# Lab notes: a nanobody on the strand face of an acyl-CoA thioesterase

The residue to watch on this target is an arginine in one of its strands. It carries a positive charge, offers a long side chain to pack on, and sits where several binder side chains converge. The target is an acyl-CoA thioesterase from Acidobacteriota, possibly a single domain of it; enzymes of this family split acyl-CoA into a free acid and coenzyme A. The binder is a nanobody, numbered here sequentially along its chain. Every structure and every outcome below is computed, and none has been checked at the bench.

Target sequence: MGEPYCWRSRIRFSDTDASGRIHYSAMFRHMEAAEDEFLRTIGFPYAETEPASQLSFPRVHVEAQFVGPLHYDDEVETQVTVERVGESSFTLYFMSVANGAAVARGRITAVCMSIATQRSTPLPDGLAEALRAHRG

Starting nanobody: EVQLVESGGGLVQAGGSLRLSCVASGITIDDRDMAWYRQPPGNERDWVATIHRGLKVYADSVKGRFTVSRDNAKNTLYLQMNSLEPEDTATYYCWDWDSEIWGQGTLVTVSS

This is the structural model for those sequences.
């Protein structure tokens, strides 16, 4: 197995609630950032792929489980792997570690959609191949 | 019904090794997101290791000493524990992230 992609981020003051712990919605933003940077690293950033191919990638499923504490200024390492590649969709798996311990895990499923038809359409061949190469 | 059954715990001297097993029924483990946790006496459960497909992630306290693996033919998750330290004394639990099922635990006692 190759090494999984790892994206590093930091819990900012604006990510926290009144208790000083991470607000639940902030972790979804960190996962989405990891998703964007993962796709960039494998050669298919959404910002270029969508306009070049007249596609959109709506996220149809997003989940997270918070299994450890996160506070302001913690460094988080989020490991991203590809869990599933379908004909028109893919699922990314996220595992976040801070201070040497698991703090979160999650999944994002995106569907490839034609802007012209507003229907799901097969993943571009290059994207599908790149995703399969990173299947965990 | 999903069930996880841990075994292999026991008393071992510091520096020794143990292999823990977690036999699953009601699920097939080969693609699942599974983990080992441990609960030291009088403390909360601490994450030890996660395995998801080929991905293996370890707590800093056990890196280089513990290895998680699975045998799909036996539907069994393993934790190989080497260079054991008294601080590794705990009840060890198998965990399935997707069904959120715990095993019953197996006690590991590391004596000096």
């Amino acid at each position: 197995m190759g090494e999984p992609y790892c994206w590093r981020s930091r819990i900012r003051f604006s990510d926290t609630d009144a208790s000083g712990r991470i607000h639940y919605s902030a972790m979804f933003r960190h996962m989405e950032a990891a998703e964007d940077e993962f796709l960039r690293t494998i050669g298919f950033p959404y910002a270029e792929t969508e306009p070049a191919s007249q596609l959109s990638f709506p996220r149809v499923h997003v989940e997270a489980q918070f299994v450890g504490p996160l506070h302001y200024d913690d460094e988080v390492e989020t490991q991203v792997t590809v869990e599933r590649v379908g004909e028109s969709s893919f699922t990314l798996y996220f595992m976040s570690v801070a201070n040497g311990a698991a703090v979160a895990r999650g999944r994002i499923t995106a569907v490839c959609m034609s802007i012209a038809t507003q229907r799901s359409t097969p993943l571009p061949d290059g994207l599908a191949e790149a995703l399969r190469a990173h299947r965990g | 019904e999903v069930q996880l059954v841990e075994s292999g715990g026991g008393l071992v001297q510091a520096g020794g090794s143990l292999r823990l097993s977690c036999v699953a029924s009601g699920i097939t483990i080969d693609d699942r997101d599974m983990a080992w946790y441990r609960q030291p006496p009088g403390n909360e459960r601490d994450w030890v290791a996660t395995i998801h497909r080929g991905l293996k992630v370890y707590a800093d306290s056990v890196k280089g000493r513990f290895t998680v693996s699975r045998d799909n033919a036996k539907n069994t998750l393993y934790l190989q524990m080497n260079s054991l330290e008294p601080e590794d004394t705990a009840t060890y639990y198998c965990w399935d992230w997707d069904s959120e099922i715990w095993g019953q635990g197996t006690l590991v006692t590391v004596s000096s």

## Arg105 and the strand face around it

The arginine is Arg105 of the target. In the starting model, the binder's Asp33 (CDR1) forms a salt bridge with it and also hydrogen-bonds to target Tyr93. Binder Asp98 (CDR3) forms salt bridges with Arg105 and Arg107, though it also lies near the like-charged Glu63. Binder Trp97 packs on Val67 and Arg105.

Next to this charged patch, the binder's framework Trp47 packs on target Met95, Ala101 and Ala102, while Asp60 pairs backbone to backbone with Gly100. CDR2 covers the rest, from Glu83 across to Pro4 and Gly136. This design is the first baseline.

## CDR2 over Glu83, Thr81 and Met95

Round 1 combines R53Q and L55I. Arg53 hydrogen-bonds through its side chain to the backbone of target Glu83 and packs on Gly136; Leu55 packs on Pro4, Gln79, Thr81 and Tyr93. The pair underperforms the baseline in silico, so neither edit is kept. The model gives no reliable placement for the new side chains, so the contacts can't say which edit matters more.

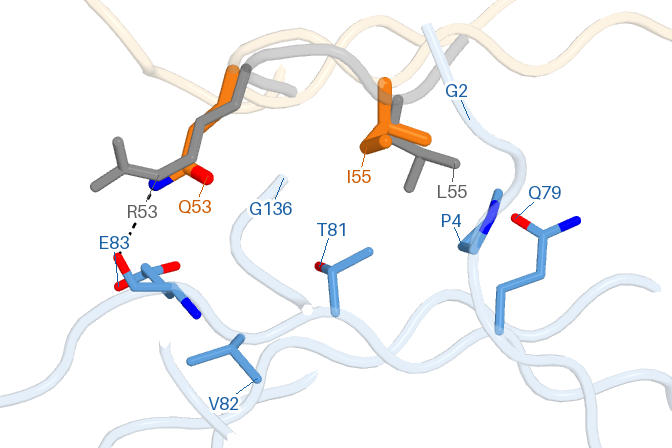
R53Q and L55I near target residues Pro4, Gln79, Thr81, Glu83 and Gly136, with the old side chains in gray, the new ones in orange and the target's residues in blue. Dashes in these pictures mark polar contacts in a single prediction; the discussion ignores those that don't recur across predictions.

Round 2 makes H52E and V57L together. His52 hydrogen-bonds to target Glu83 and packs on it and on Tyr93, while Val57 packs on Met95. The double variant is a poorer predicted binder, and the baseline stands. Its interface is not modelled with confidence, but H52E does place an acid where the old residue met Glu83, and repulsion between like charges is a plausible part of the cost.

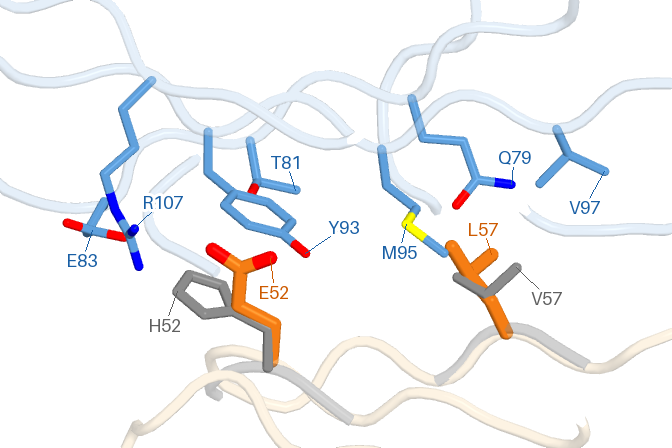
H52E and V57L, laid onto the earlier design's pose, near target residues Glu83, Tyr93 and Met95.

Round 3 is a single edit, V57F, at the same CDR2 position over target Met95. Predicted affinity is lower than the baseline's, and Val57 stays. With no dependable pose for Phe57, the reason remains open.

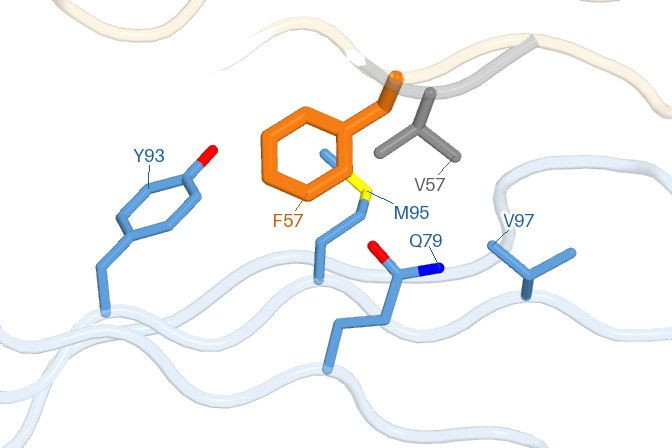
V57F near target residues Gln79, Tyr93, Met95 and Val97.

Round 4 joins L55Y to A59D. Leu55 has the packing described in round 1, on Pro4, Gln79, Thr81 and Tyr93; Ala59 only grazes Gly100. Together the edits underperform in silico, and both are dropped. The variant's contacts are too uncertain to read, and the result can't be assigned to either position.

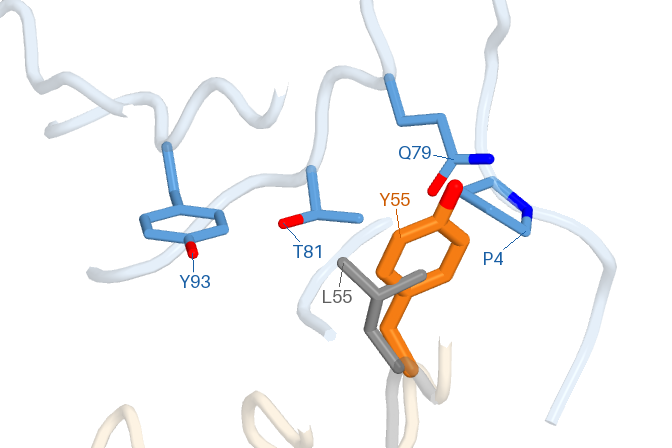
L55Y, laid onto the earlier design's pose, near target residues Pro4, Gln79, Thr81 and Tyr93.

## The CDR2 tip and the target's chain ends

Round 5 turns to the tip of the loop with G54R. Gly54 has only marginal contact with target Met1 and Gly136, residues from opposite ends of the target chain. The variant outperforms the baseline in silico and replaces it. Arg54 now packs on both residues, probably because a long side chain reaches what glycine, having none, cannot.

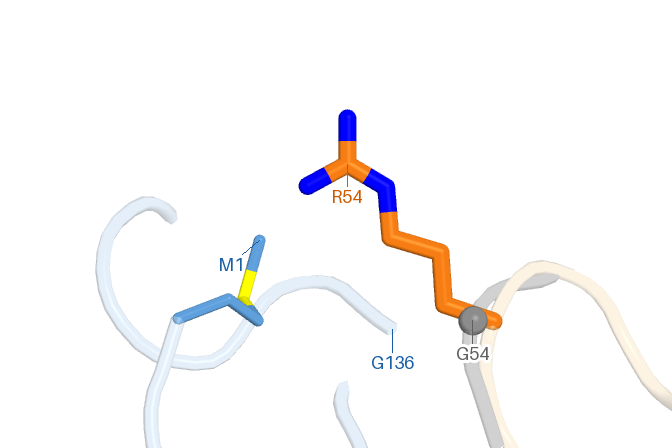
G54R near target residues Met1 and Gly136.

Round 6 tests R54Y with Y58H. Arg54 packs on Met1 and Gly136, and Tyr58 lightly brushes Gly100. This pair is a poorer predicted binder, so Arg54 and Tyr58 remain. Tyr54 actually spreads over more of the target, packing on Met1, Pro4, Thr81, His134, Arg135 and Gly136 and hydrogen-bonding to the backbone of His134, while His58 holds no lasting contact. The broader packing at 54 doesn't explain the drop.

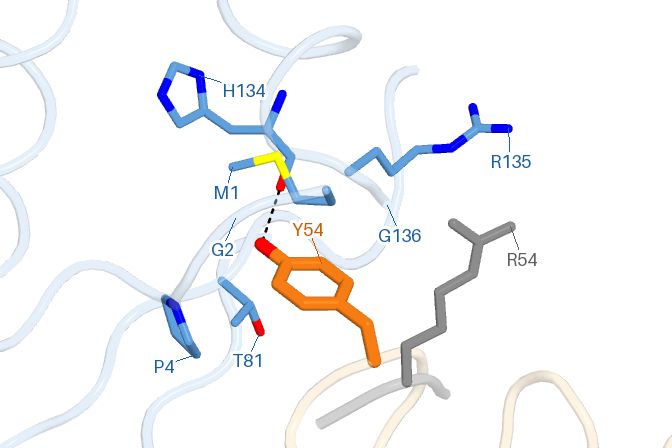
R54Y near target residues Met1, Pro4, Thr81, His134, Arg135 and Gly136.

Round 7 is V57W. Val57 now makes only slight contact with target Gln79, Met95 and Val97. The edit underperforms the baseline in silico, and valine is retained. Trp57 has no trustworthy pose here, so the contacts offer no explanation.

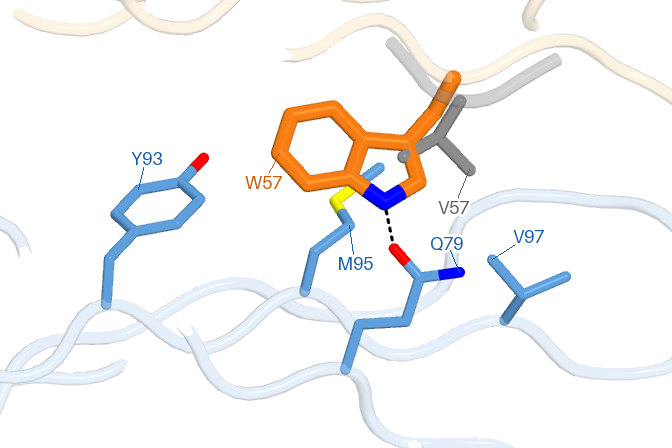
V57W near target residues Gln79, Tyr93, Met95 and Val97.

Round 8 pairs H52K with R53M. His52 hydrogen-bonds to Glu83 and packs on Glu83 and Tyr93; Arg53 hydrogen-bonds to the backbone of Glu83 and packs on Glu83 and Gly136. Predicted affinity is higher, and both edits enter the baseline. Lys52 keeps the packing and adds a salt bridge with Glu83, although it also sits near the like-charged Arg107. Met53 packs on Glu83, Arg135 and Gly136, and the neighboring Arg54 gains hydrogen bonds to the backbones of Arg135 and Gly136. The opposite charges of Lys52 and Glu83 likely help, but the two edits are not separated.

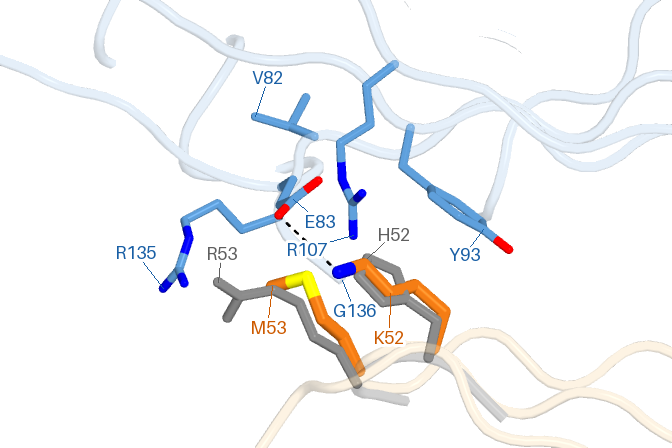
H52K and R53M near target residues Glu83, Tyr93, Arg107, Arg135 and Gly136.

## Leu55, Trp57 and the CDR3 side chains

Round 9 changes two loops at once, with L55F and W97F. Leu55 packs on Pro4, Gln79 and Tyr93; Trp97 packs on Val67 and Arg105. The variant is a far poorer predicted binder, and the baseline is unchanged. Phe97 keeps Trp97's packing partners, while Phe55 trades Gln79 and Tyr93 for Thr81 and Gly136. Trp47 also loses its packing on Met95, and Arg54 its backbone pairing with Gly136. These losses may contribute, but the edits can't be told apart.

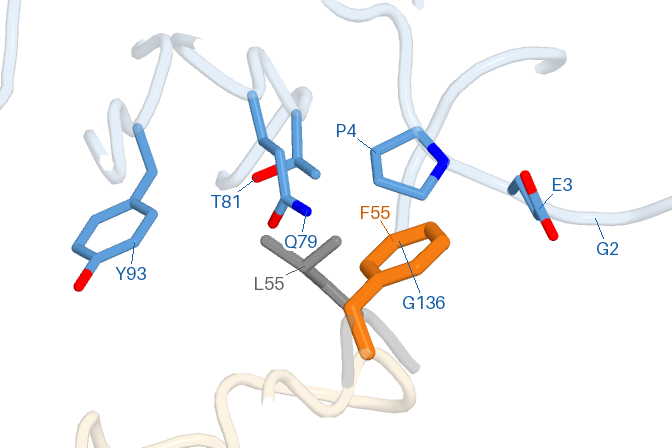
L55F near target residues Pro4, Gln79, Thr81, Tyr93 and Gly136.

Round 10 brings R54Y and L55I together. Arg54 packs on Met1, hydrogen-bonds through its side chain to the backbone of Arg135, and pairs backbone to backbone with Gly136; Leu55 packs on Pro4, Gln79 and Tyr93. Predicted affinity is much lower, and neither edit survives. Tyr54 packs on Arg135 and Gly136 without Arg54's hydrogen bonds, and Ile55 packs on Pro4 and Thr81. The missing hydrogen bonds are one possible cause.

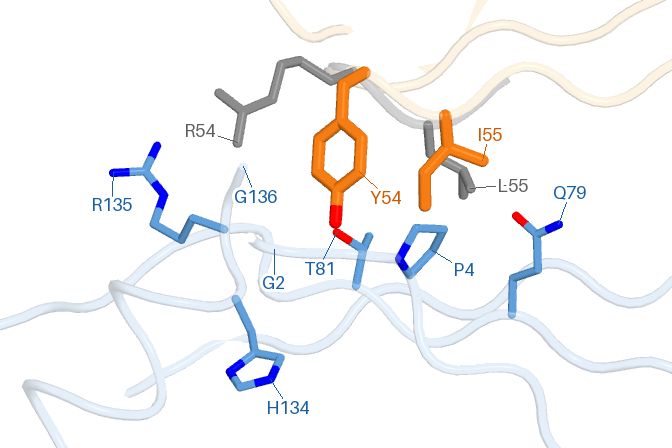
R54Y and L55I near target residues Pro4, Gln79, Thr81, Arg135 and Gly136.

Round 11 is D98E, in CDR3. Asp98 forms salt bridges with target Arg105 and Arg107. In silico the variant comes out level with the baseline, which therefore keeps Asp98. Glu98 holds only the bridge to Arg107, while Trp97 newly packs on Gln65 and Arg54 hydrogen-bonds to the backbone of Gly136. Retaining the negative charge probably explains why so little changes.

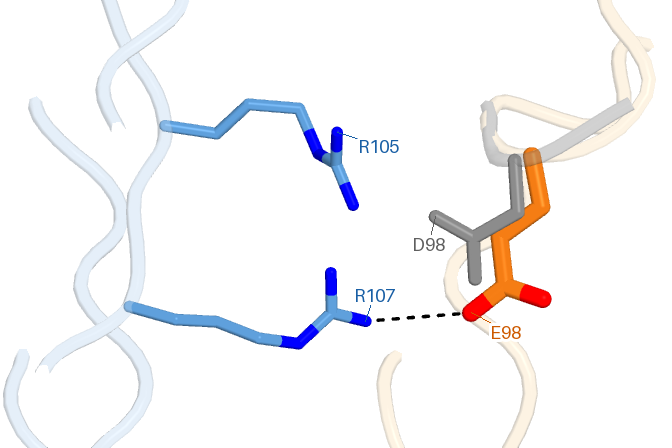
D98E near target residues Arg105 and Arg107.

Round 12 tries L55D alone. Leu55 packs on Pro4, Gln79 and Tyr93. The edit underperforms by a wide margin in silico, and leucine stays. No firm pose emerges for Asp55, but a charged side chain is a poor substitute for a greasy one in a spot that has relied on packing.

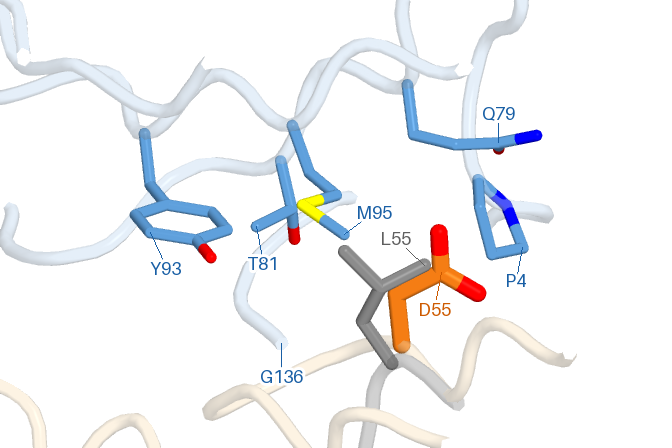
L55D, laid onto the earlier design's pose, near target residues Pro4, Gln79, Thr81, Tyr93 and Met95.

Round 13 returns to V57W, now beside Lys52 and Met53. Val57 still does little more than skim Gln79, Met95 and Val97. This time the variant is a better predicted binder, and Trp57 joins the baseline. It packs on Gln79, Tyr93 and Met95 and hydrogen-bonds to Gln79, a mix of aromatic packing and polar contact that valine cannot offer. Elsewhere, Thr50 gains a hydrogen bond to Arg105 and Leu55 packs on Thr81 and Gly136, while Arg54 gives up its hydrogen bonds to Arg135 and Gly136, and Trp97 its packing on Val67. Why the same edit fails in round 7 is not clear from the contacts; the changed neighbors at 52 and 53 may matter.

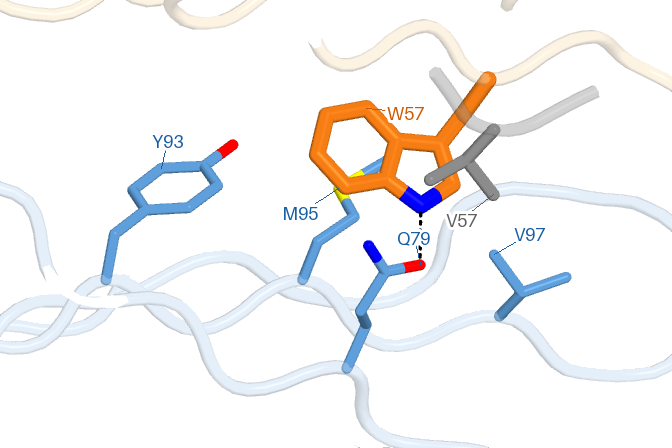
V57W near target residues Gln79, Tyr93, Met95 and Val97.

Round 14 is D98W. Asp98 forms a salt bridge with Arg107 and lies close to the like-charged Glu63. The variant is a much poorer predicted binder, and Asp98 is kept. Trp98 packs on Glu63, but the bridge is gone, as are Thr50's hydrogen bond to Arg105 and Trp97's packing on Gln65 and Tyr93. Losing the negative charge beside an arginine is the likeliest reason.

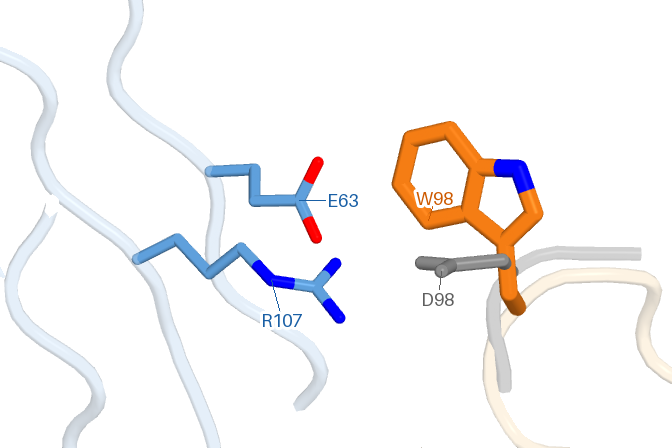
D98W near target residues Glu63 and Arg107.

## CDR1 and CDR3 among the arginines

Round 15 combines D31E in CDR1 with W95D in CDR3. Asp31 has no lasting contact with the target; Trp95 packs on Gln65 and Arg105. The pair outperforms the baseline in silico, and both edits are carried forward. Glu31 forms a salt bridge with Arg135 and Asp95 one with Arg105, while Thr50 loses its hydrogen bond to Arg105. Two new pairings of opposite charge probably help, though their shares are unknown.

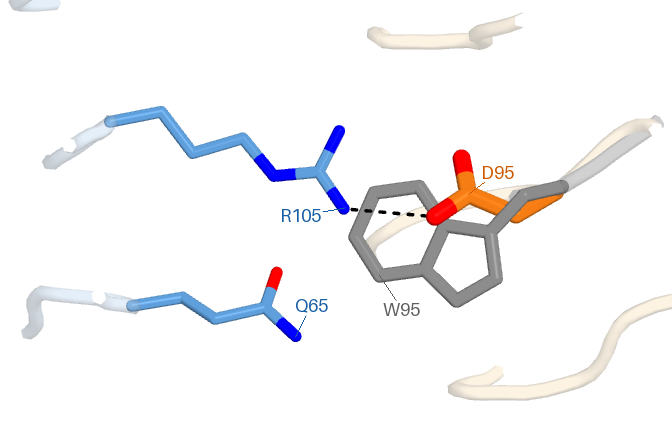
W95D near target residues Gln65 and Arg105.

Round 16 tests E31R. Glu31 holds the salt bridge with target Arg135. Predicted affinity is lower, and Glu31 remains. Arg31 instead hydrogen-bonds to the backbone of Glu83; the swap gives up an attraction between opposite charges, which probably costs more than the new bond returns.

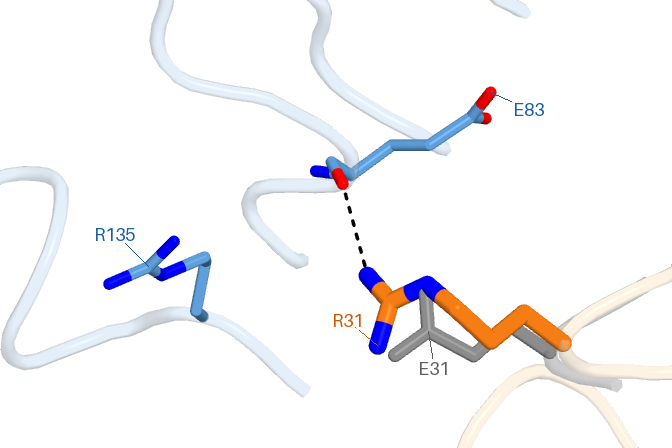
E31R near target residues Glu83 and Arg135.

Round 17 makes L55M and D98I together. Leu55 packs on Thr81, and Asp98 forms its salt bridge with Arg107. The double variant falls far below the baseline in silico, and both edits are discarded. Met55 packs on Pro4 and Thr81, but Ile98 has no stable partner, and Trp97 loses both its hydrogen bond to Gln65 and its packing there. An uncharged side chain at 98 cannot replace the salt bridge, which may account for part of the fall.

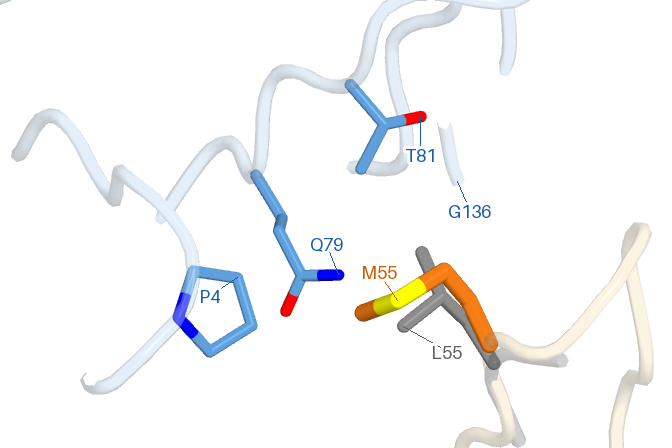
L55M near target residues Pro4, Gln79, Thr81 and Gly136.

Round 18 pairs W57F with W97Q. Trp57 packs on Gln79, Tyr93 and Met95 and hydrogen-bonds to Gln79. Trp97 packs on Glu63, Gln65, Tyr93, Arg105, Gly106 and Arg107 and hydrogen-bonds to Gln65. Predicted affinity is much lower, and both tryptophans stay. The new side chains have no dependable placement; losing aromatic surface at 97 may hurt, but the edits are not separated.

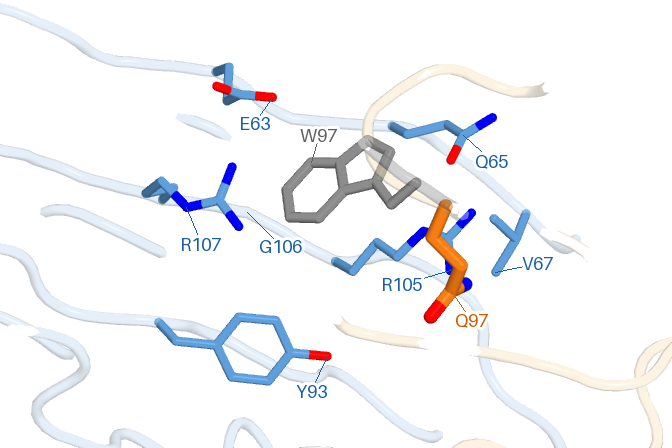
W97Q, laid onto the earlier design's pose, near target residues Glu63, Gln65, Tyr93, Arg105 and Arg107.

## What this target wants from a binder

The best design overall is the one set in round 15. It carries D31E, H52K, R53M, G54R, V57W and W95D, and is a far better predicted binder than the starting nanobody.

Final nanobody: EVQLVESGGGLVQAGGSLRLSCVASGITIDERDMAWYRQPPGNERDWVATIKMRLKWYADSVKGRFTVSRDNAKNTLYLQMNSLEPEDTATYYCDDWDSEIWGQGTLVTVSS

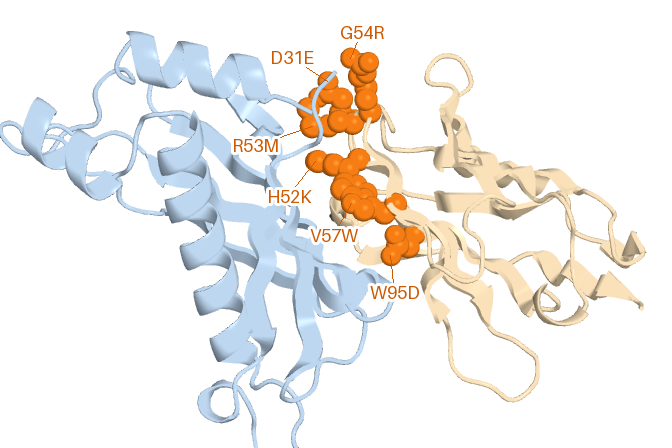
The whole final complex, with the target in pale blue, the binder in pale orange and the side chains that differ from the start shown as orange spheres.

The predictions favor negative charge facing the target's arginines. In the final model, Asp33 and Asp95 pair with Arg105, Asp98 with Arg107, and Glu31 with Arg135. Position 98 has the clearest support: glutamate is tolerated, while tryptophan alone is much worse. At 31, glutamate is preferred to arginine, but its gain over aspartate came alongside W95D.

Glu83 calls for the reverse. A lysine at 52 suits it in the model, and an acid there is best avoided, although both were tested only in company.

Position 55 favors leucine. Every replacement tried scores worse in prediction, but only aspartate was tested alone, so the case against isoleucine, tyrosine, phenylalanine and methionine is weaker. Position 54 favors arginine over glycine; tyrosine there did poorly both times, each time with a second edit.

Tryptophan at 57 is favored over valine once Lys52 and Met53 are present, and not before, so a failed edit can merit another try after its neighbors change. Tryptophan at 97 is the broadest contact in the final model and looks worth keeping, though its replacements were never tested alone. Trp47 and Asp60 also hold contacts in the final model, but no round tested them.

Added contact alone is a poor guide: Tyr54 touched more of the target in round 6 and still lost ground. What the predictions reward here is matching charge to charge, and keeping greasy or aromatic side chains where the surface offers something to pack on.